# Reshaping a nanobody's interface with a tautomerase domain

The target was a tautomerase domain-containing protein from Trichostrongylidae.

Target sequence: MPMVRVATNLPDKDVPANFEERLTDLLAESMNKPRARIAVEMMAGQRIMHGGVRNPVVLIKVHILYL

Starting nanobody, numbered sequentially along the chain: QVQLVESGGGLVQAGGSLRLSCAASGRTSGVVVMGWFRQAQGKEREFVATIFSLTDVTYYTNSVKGRFTISRDDATNTVYLQMNSLKPEDTAIYYCAAQELSLTLDLTDKNAMDYWGQGTQVTVSS

Computed backbone of the complex, before any changes:
């Protein structure tokens, strides 16, 4: 079951309520997995520096659980 | 593989307007950032405007805020740059760029872009 964690310095007000749905749809297509088998967690408003600057950045971590 | 094709560049008098288009084709389903960068003669390519498809939020470099507007048509995989109140310092080659979904998305960094168009010249005369 893919577990997807998103961390971003984008303010929460800039992240639409359907962000997790949009990302789930994109990942379901690219990974050929049903939407029901994908979990997405969003952490907006995080303090992130990348390359020495605080420009808009999105970090995506995918964990695939095998049993 | 994504191909980007720009159009709409040209010569315009200061204070005028132009609308650039960038059509994306190929395997575009994974593209999450599209936008525009520009390169004036003797200068490095610089960020102008991008749009992030997962939020629909737009980003602009300070010198174009209030004058340029980026937009996207999902049905045609086309991004537009409406350029108003053009100034001679806006003269440059304008490049369309795209970034695929990956572990790190930098929404405004030229070095994070995966695909580039060939560019379209914009010349603003005084």
């Amino acid at each position: 079951m893919p577990m997807v964690r998103v961390a971003t310095n984008l303010p929460d007000k800039d992240v639409p309520a359907n962000f997790e749905e949009r990302l789930t749809d994109l990942l379901a297509e690219s990974m050929n997995k049903p939407r029901a088998r994908i979990a997405v967690e969003m952490m907006a408003g995080q303090r992130i520096m990348h390359g020495g600057v605080r420009n808009p950045v999105v970090l995506i971590k995918v964990h695939i659980l095998y049993l | 593989q994504v191909q980007l094709v720009e159009s709409g560049g040209g010569l315009v008098q200061a204070g005028g307007s132009l609308r650039l288009s960038c059509a994306a084709s190929g395997r575009t389903s994974g593209v999450v950032v599209m936008g525009w960068f520009r390169q004036a003669q003797g200068k490095e390519r610089e960020f102008v405007a991008t749009i992030f498809s997962l939020t629909d939020v737009t980003y602009y470099t300070n010198s174009v805020k209030g004058r340029f507007t980026i937009s996207r048509d999902d049905a045609t995989n086309t991004v537009y740059l409406q350029m108003n109140s053009l100034k001679p310092e806006d003269t440059a080659i304008y490049y369309c760029a795209a970034q695929e979904l990956s572990l790190t998305l930098d929404l405004t960094d030229k070095n994070a872009m995966d695909y580039w168009g060939q560019g379209t010249q914009v010349t603003v005369s005084s």

All structures and effects described here were predicted by computer rather than measured.

## Design 1

Leu103Tyr and Leu105Lys changed the binder's CDR3, where the two leucines made backbone hydrogen bonds with target Ile60 and Val58, respectively. Leu105 also rested against that valine. With these changes, the predicted association deteriorated sharply. No reliable binding mode emerged, perhaps because burying a charged lysine against valine is costly.

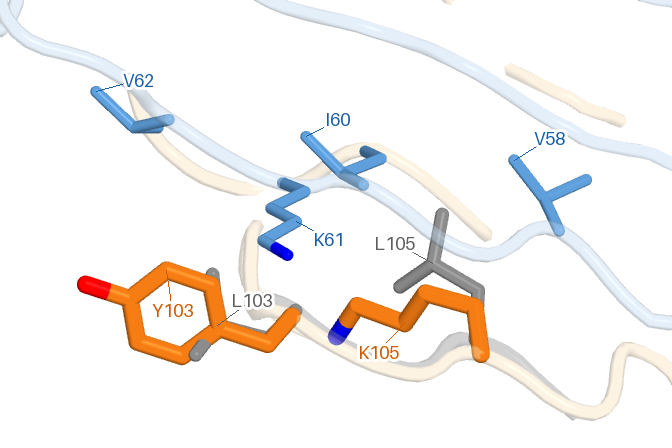
Leu103Tyr and Leu105Lys, with old side chains gray, new ones orange, and target Val58, Ile60, Lys61 and Val62 blue. Throughout, dashed lines are the polar contacts of just the one model drawn; the discussion ignores those that don't recur across predictions.

## Design 2

Leu54Tyr replaced a CDR2 leucine touching target Phe19 and Arg22, and Leu107Ile replaced one touching target Leu10, Pro56 and Val58. With this pair, predicted binding weakened greatly. The binder could not be placed with confidence. Tyrosine's bulk or isoleucine's branching near the backbone may have spoiled the fit.

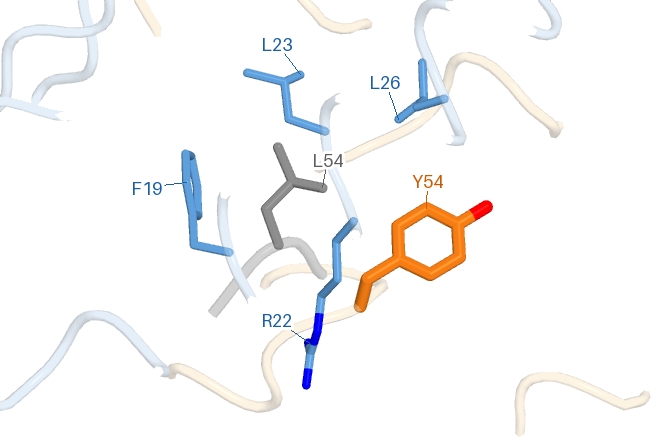
Leu54Tyr, laid onto the earlier pose, beside target Phe19, Arg22, Leu23 and Leu26.

## Design 3

Leu103Phe altered the backbone partner of target Ile60, and Thr108Tyr a residue lying against target Pro56. This variant was predicted to bind far less tightly than the baseline. Phe103 kept the backbone bond and Tyr108 met target Val53 and Asn55, but binder Asp56 lost its salt bridge to target Arg22. The rings may have shifted the binder at CDR2's expense.

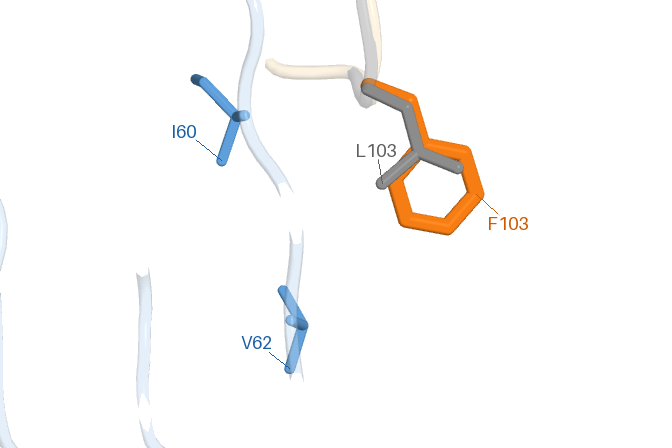
Leu103Phe beside target Ile60 and Val62.

## Design 4

Leu103Arg and Leu105Ala changed the residues paired with target Ile60 and Val58. The modelled complex held together far less tightly than the baseline. Its geometry was uncertain, but alanine would cover less of the valine, and arginine would bring charge to a hydrophobic surface.

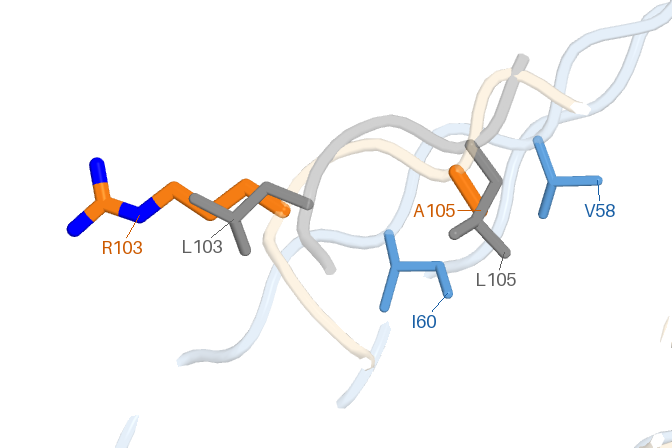
Leu105Ala and Leu103Arg beside target Val58 and Ile60.

## Design 5

Phe52Leu removed a ring touching target Leu10, Phe19 and Val58, while Leu105Phe put one beside that same valine. The computed result was much weaker binding, with no dependable arrangement. A ring may be too bulky at binder position 105, though the two effects could not be separated.

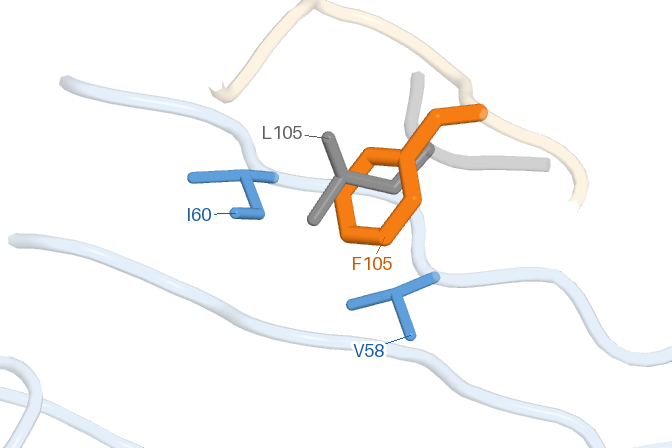
Leu105Phe, laid onto the earlier pose, beside target Val58 and Ile60.

## Design 6

Val57Phe enlarged a binder residue touching target Asp14, and Leu107Gln replaced the leucine against target Leu10, Pro56 and Val58. Once both were made, the predicted interaction was severely undermined. New contacts could not be assigned, but glutamine's polar amide plausibly suited that nonpolar patch poorly.

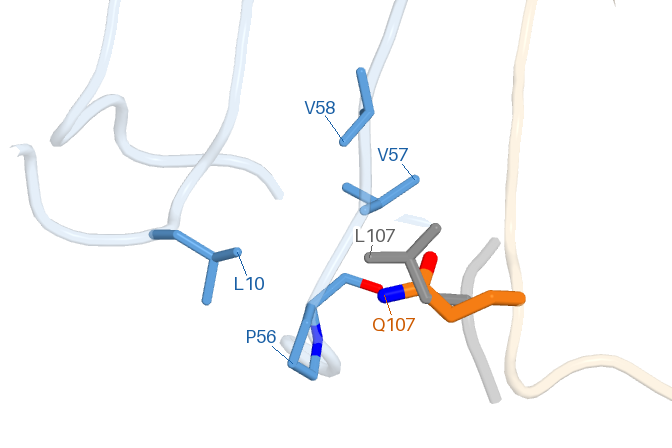
Leu107Gln beside target Leu10, Pro56, Val57 and Val58.

## Design 7

Leu54Glu put an acid where leucine met target Phe19 and Arg22. Thr104Ser trimmed a residue touching target His50 and Leu59. With both, the modelled association deteriorated greatly and no clear pose remained. Any attraction to the arginine apparently failed to repay the loss of nonpolar surface.

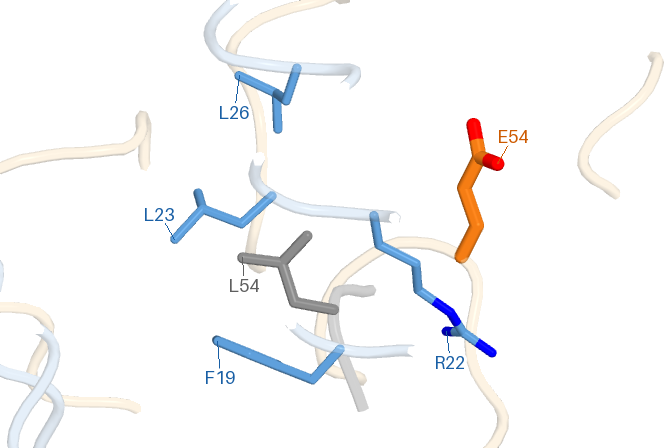
Leu54Glu, laid onto the earlier pose, beside target Phe19, Arg22, Leu23 and Leu26.

## Design 8

Leu103Ser and Leu105Ile changed the backbone partners of target Ile60 and Val58. With these changes, predicted binding improved, and both entered the baseline. The backbone bonds persisted and Ile105 still covered the valine. Isoleucine's preference for extended strands may have steadied the pairing, while binder position 103 seemed not to need a large side chain.

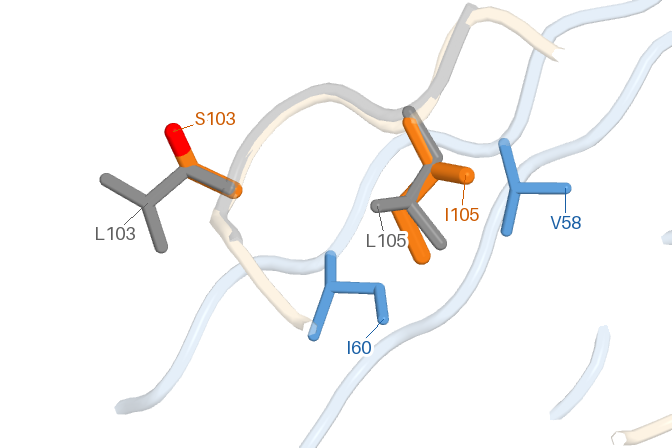
Leu105Ile and Leu103Ser beside target Val58 and Ile60.

## Design 9

Leu54Thr shortened the residue against target Phe19 and Arg22, and Ile105Met lengthened the one against target Val58. The variant was expected to bind much less tightly than the baseline. Its placement was unresolved. Threonine may have lacked the reach, or flexible methionine the shape, to preserve the packing.

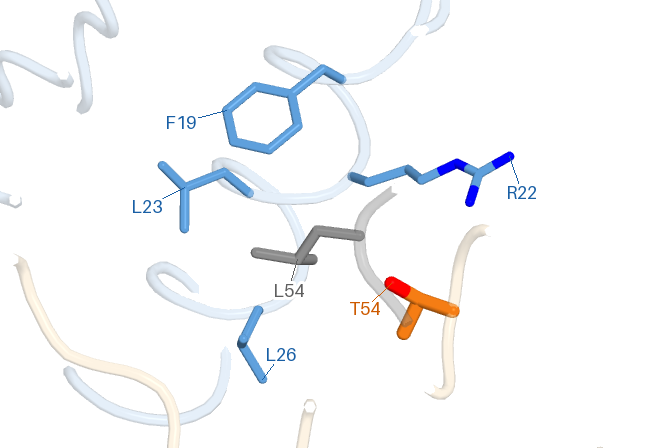
Leu54Thr, laid onto the earlier pose, beside target Phe19, Arg22, Leu23 and Leu26.

## Design 10

Phe52Tyr added a hydroxyl to the ring among target Leu10, Phe19 and Val58. Ser53Met enlarged a residue whose backbone bonded to target Arg22. The predicted complex was far weaker than the baseline and had no trustworthy geometry. A buried hydroxyl or crowding by methionine could be responsible.

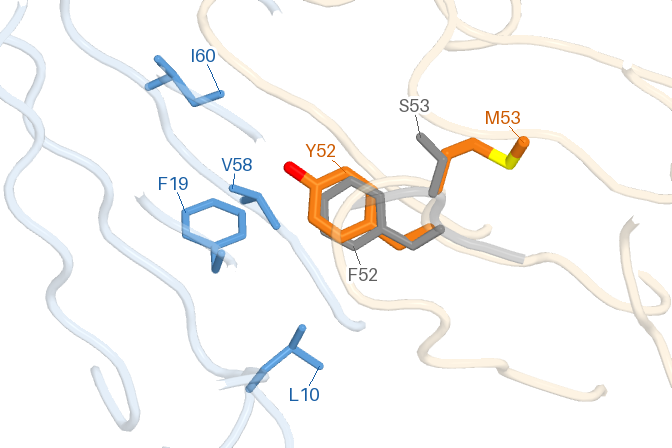
Phe52Tyr and Ser53Met beside target Leu10, Phe19, Val58 and Ile60.

## Design 11

Leu54Asp replaced the leucine on target Phe19 and Arg22, and Ser102Lys a serine grazing target Ile60. The calculation gave much weaker binding. Lys102 stayed peripheral, while Asp54 touched the arginine but not the phenylalanine. Binder Ser53 and Asp56 both lost their bonds to that arginine, suggesting that leucine had helped position the loop.

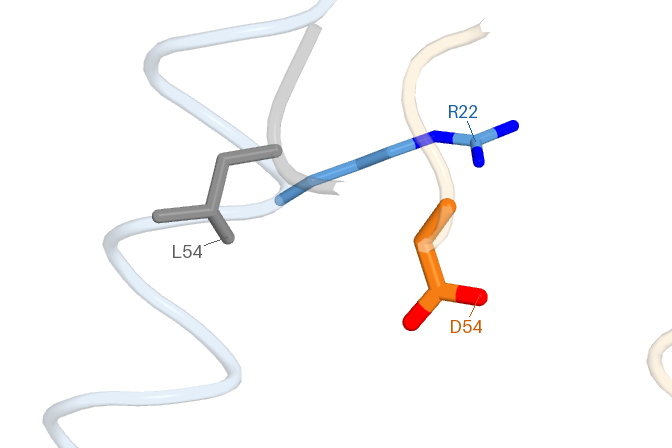
Leu54Asp beside target Arg22, with the old binder laid onto the new pose.

## Design 12

Phe52Tyr again altered the ring touching target Leu10, Phe19 and Val58, now with Ser53His beside target Arg22. Once these were made, the modelled interaction was badly undermined. His53 kept the backbone bond, while Tyr52 lost target Leu10. These modest differences do not explain so large a drop.

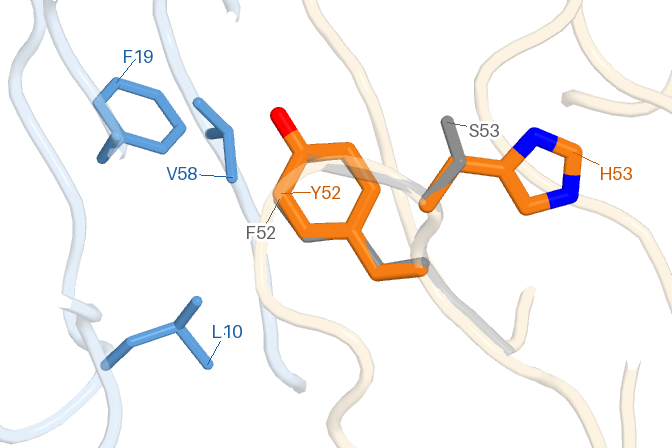
Phe52Tyr and Ser53His beside target Leu10, Phe19 and Val58.

## Design 13

Val57Pro changed the binder's contact with target Asp14, and Leu101Lys its contact with target Leu23, Leu26 and Leu27. With this pair, the predicted association fell away steeply, leaving no credible pose. Lysine would be poorly solvated among leucines, and proline may have distorted CDR2.

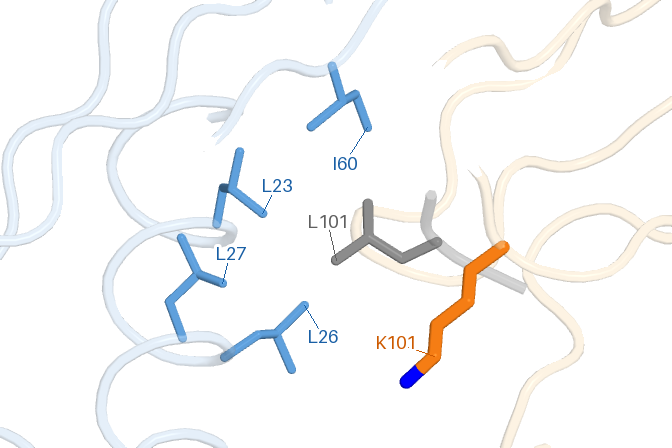
Leu101Lys beside target Leu23, Leu26, Leu27 and Ile60.

## Design 14

Ser29Arg and Gly30Pro changed CDR1 residues that brushed target Leu26, the serine also skimming target Glu29. With both, predicted binding held about steady, and neither was kept. Pro30 settled against the leucine, but Arg29 found no lasting partner. This edge of the interface appeared tolerant.

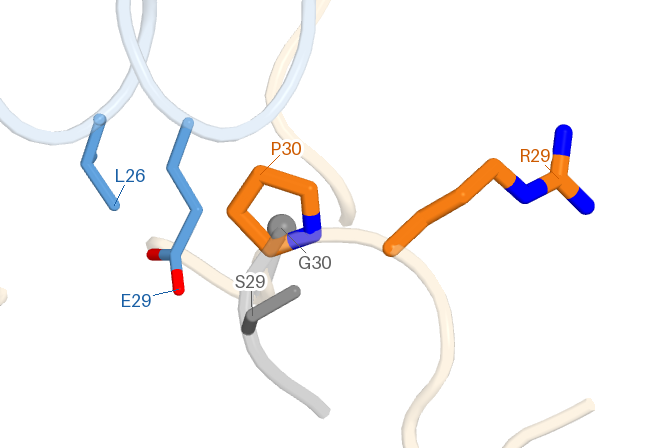
Gly30Pro and Ser29Arg beside target Leu26 and Glu29.

## Design 15

Leu101Val shortened the residue spanning target Leu23, Leu26 and Leu27, and Thr104Ser the one against target His50 and Leu59. This variant was predicted to bind less tightly than the baseline. Val101 reached only target Leu26, and Ser104 traded its packing for a hydrogen bond to target His50. That bond probably did not offset the lost hydrophobic contact.

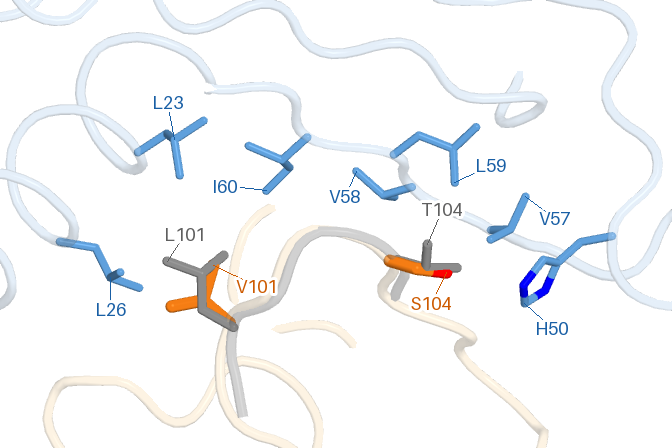
Thr104Ser and Leu101Val with target residues including Leu23, Leu26, His50 and Leu59.

## Design 16

Thr55Asp replaced a residue against target Pro16 and Phe19, and Leu107Thr one against target Leu10 and Pro56. The computed complex was much less stable than the baseline, with no well-defined orientation. Both changes raised polarity against nonpolar surfaces, a likely penalty.

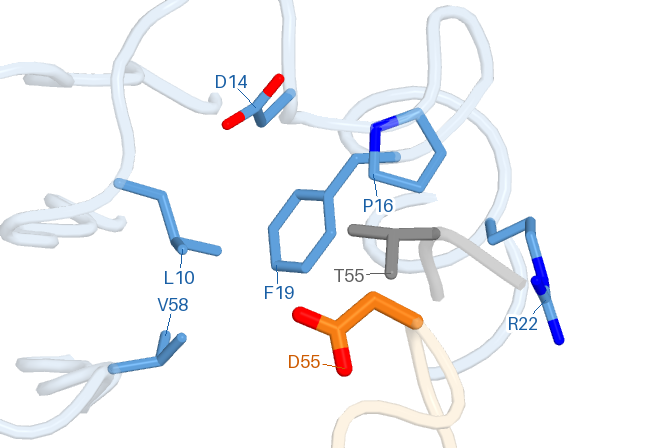
Thr55Asp with target residues including Leu10, Asp14, Pro16 and Phe19.

## Design 17

Val57His changed the binder residue touching target Asp14, and Thr108Gly removed a side chain resting on target Pro56. The prediction was tighter binding, so both joined the baseline. His57 now lay against target Leu10, which binder Phe52, Tyr59 and Leu107 released. Binder Tyr59 hydrogen-bonded to target Asn55, and binder Leu54 reached target Leu26. Glycine may have made room for this resettling.

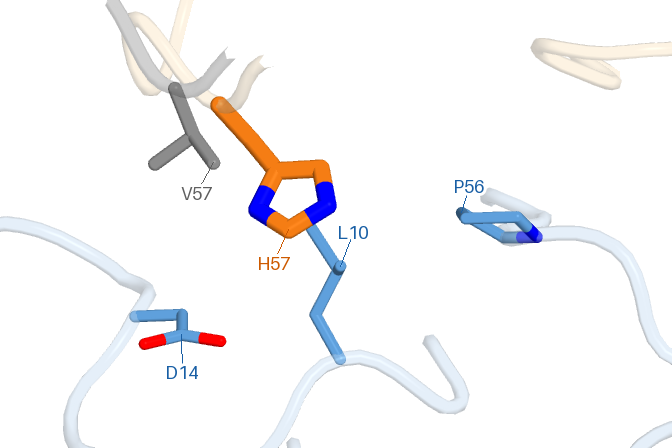
Val57His beside target Leu10, Asp14 and Pro56.

## Design 18

Thr104Val removed a hydroxyl beside target His50 and Leu59, and Ile105Pro replaced the backbone partner of target Val58. Once both were in place, the predicted interaction was greatly weakened, and docking became uncertain. Proline lacks an amide hydrogen and probably disrupted the strand pairing.

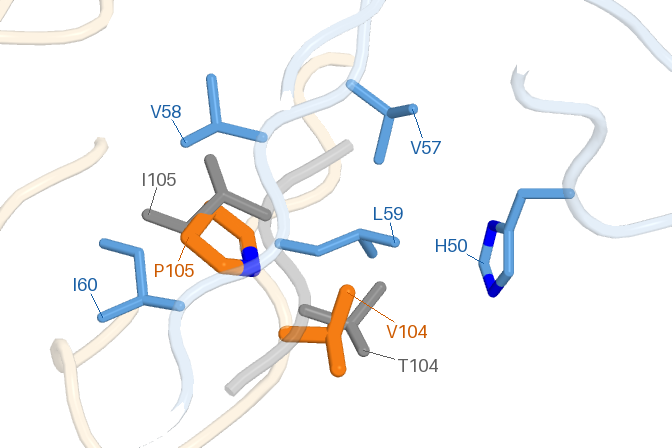
Thr104Val and Ile105Pro beside target His50 and Val57 through Ile60.

## Design 19

Gly30Phe added a ring where glycine grazed target Leu26, while Phe52Gly removed one touching target Phe19 and Val58. With these changes, the predicted association improved, and both were kept. Phe30 lay across target Leu26, Glu29 and Ser30. Gly52 had no stable contact, but binder Leu54, Thr55 and His57 gained target Leu23, Leu10 and Pro56, respectively. The added helix contact, a freer CDR2, or both may explain the gain.

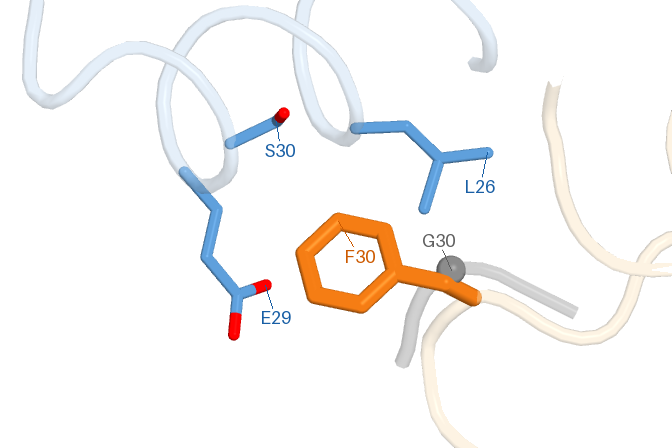
Gly30Phe beside target Leu26, Glu29 and Ser30.

## What the predictions favor

Design 19 was the best overall, with a confidently modelled interface and far better predicted binding than the start. It carried Gly30Phe, Phe52Gly, Val57His, Leu103Ser, Leu105Ile and Thr108Gly.

Final sequence: QVQLVESGGGLVQAGGSLRLSCAASGRTSFVVVMGWFRQAQGKEREFVATIGSLTDHTYYTNSVKGRFTISRDDATNTVYLQMNSLKPEDTAIYYCAAQELSSTIDLGDKNAMDYWGQGTQVTVSS

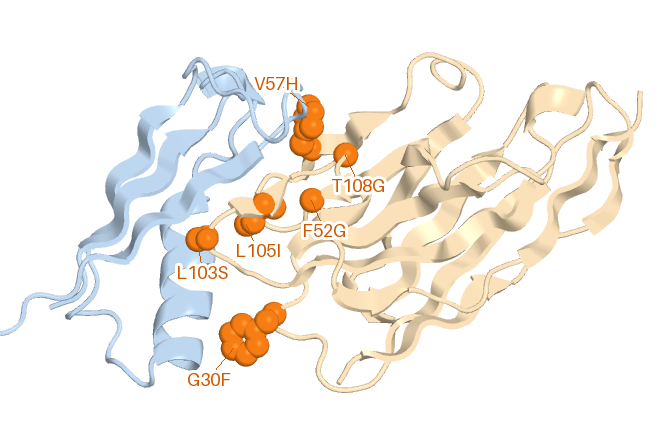
The final complex, with the target pale blue, the binder pale orange, and side chains differing from the start as orange spheres.

Because changes came in pairs, individual preferences remain inferences. The predictions favored a CDR3 whose backbone at 103, 105 and 107 paired with target Ile60, Val58 and Pro56. Serine sufficed at binder position 103, with threonine at 104, isoleucine or leucine at 105, and leucine at 107.

Along the target helix from Phe19 to Ser30, they favored hydrophobic cover from binder Leu54, Leu101 and Phe30, with binder Ser53 and Asp56 holding target Arg22. Glycine suited binder position 52 alongside Phe30, and 108 alongside His57.

They argued against charge at binder positions 54, 55, 101 and 105, against rings at 103, 105 and 108, and against proline within the paired strand. Every design that replaced binder Leu54 or Leu107 was predicted to bind far more weakly.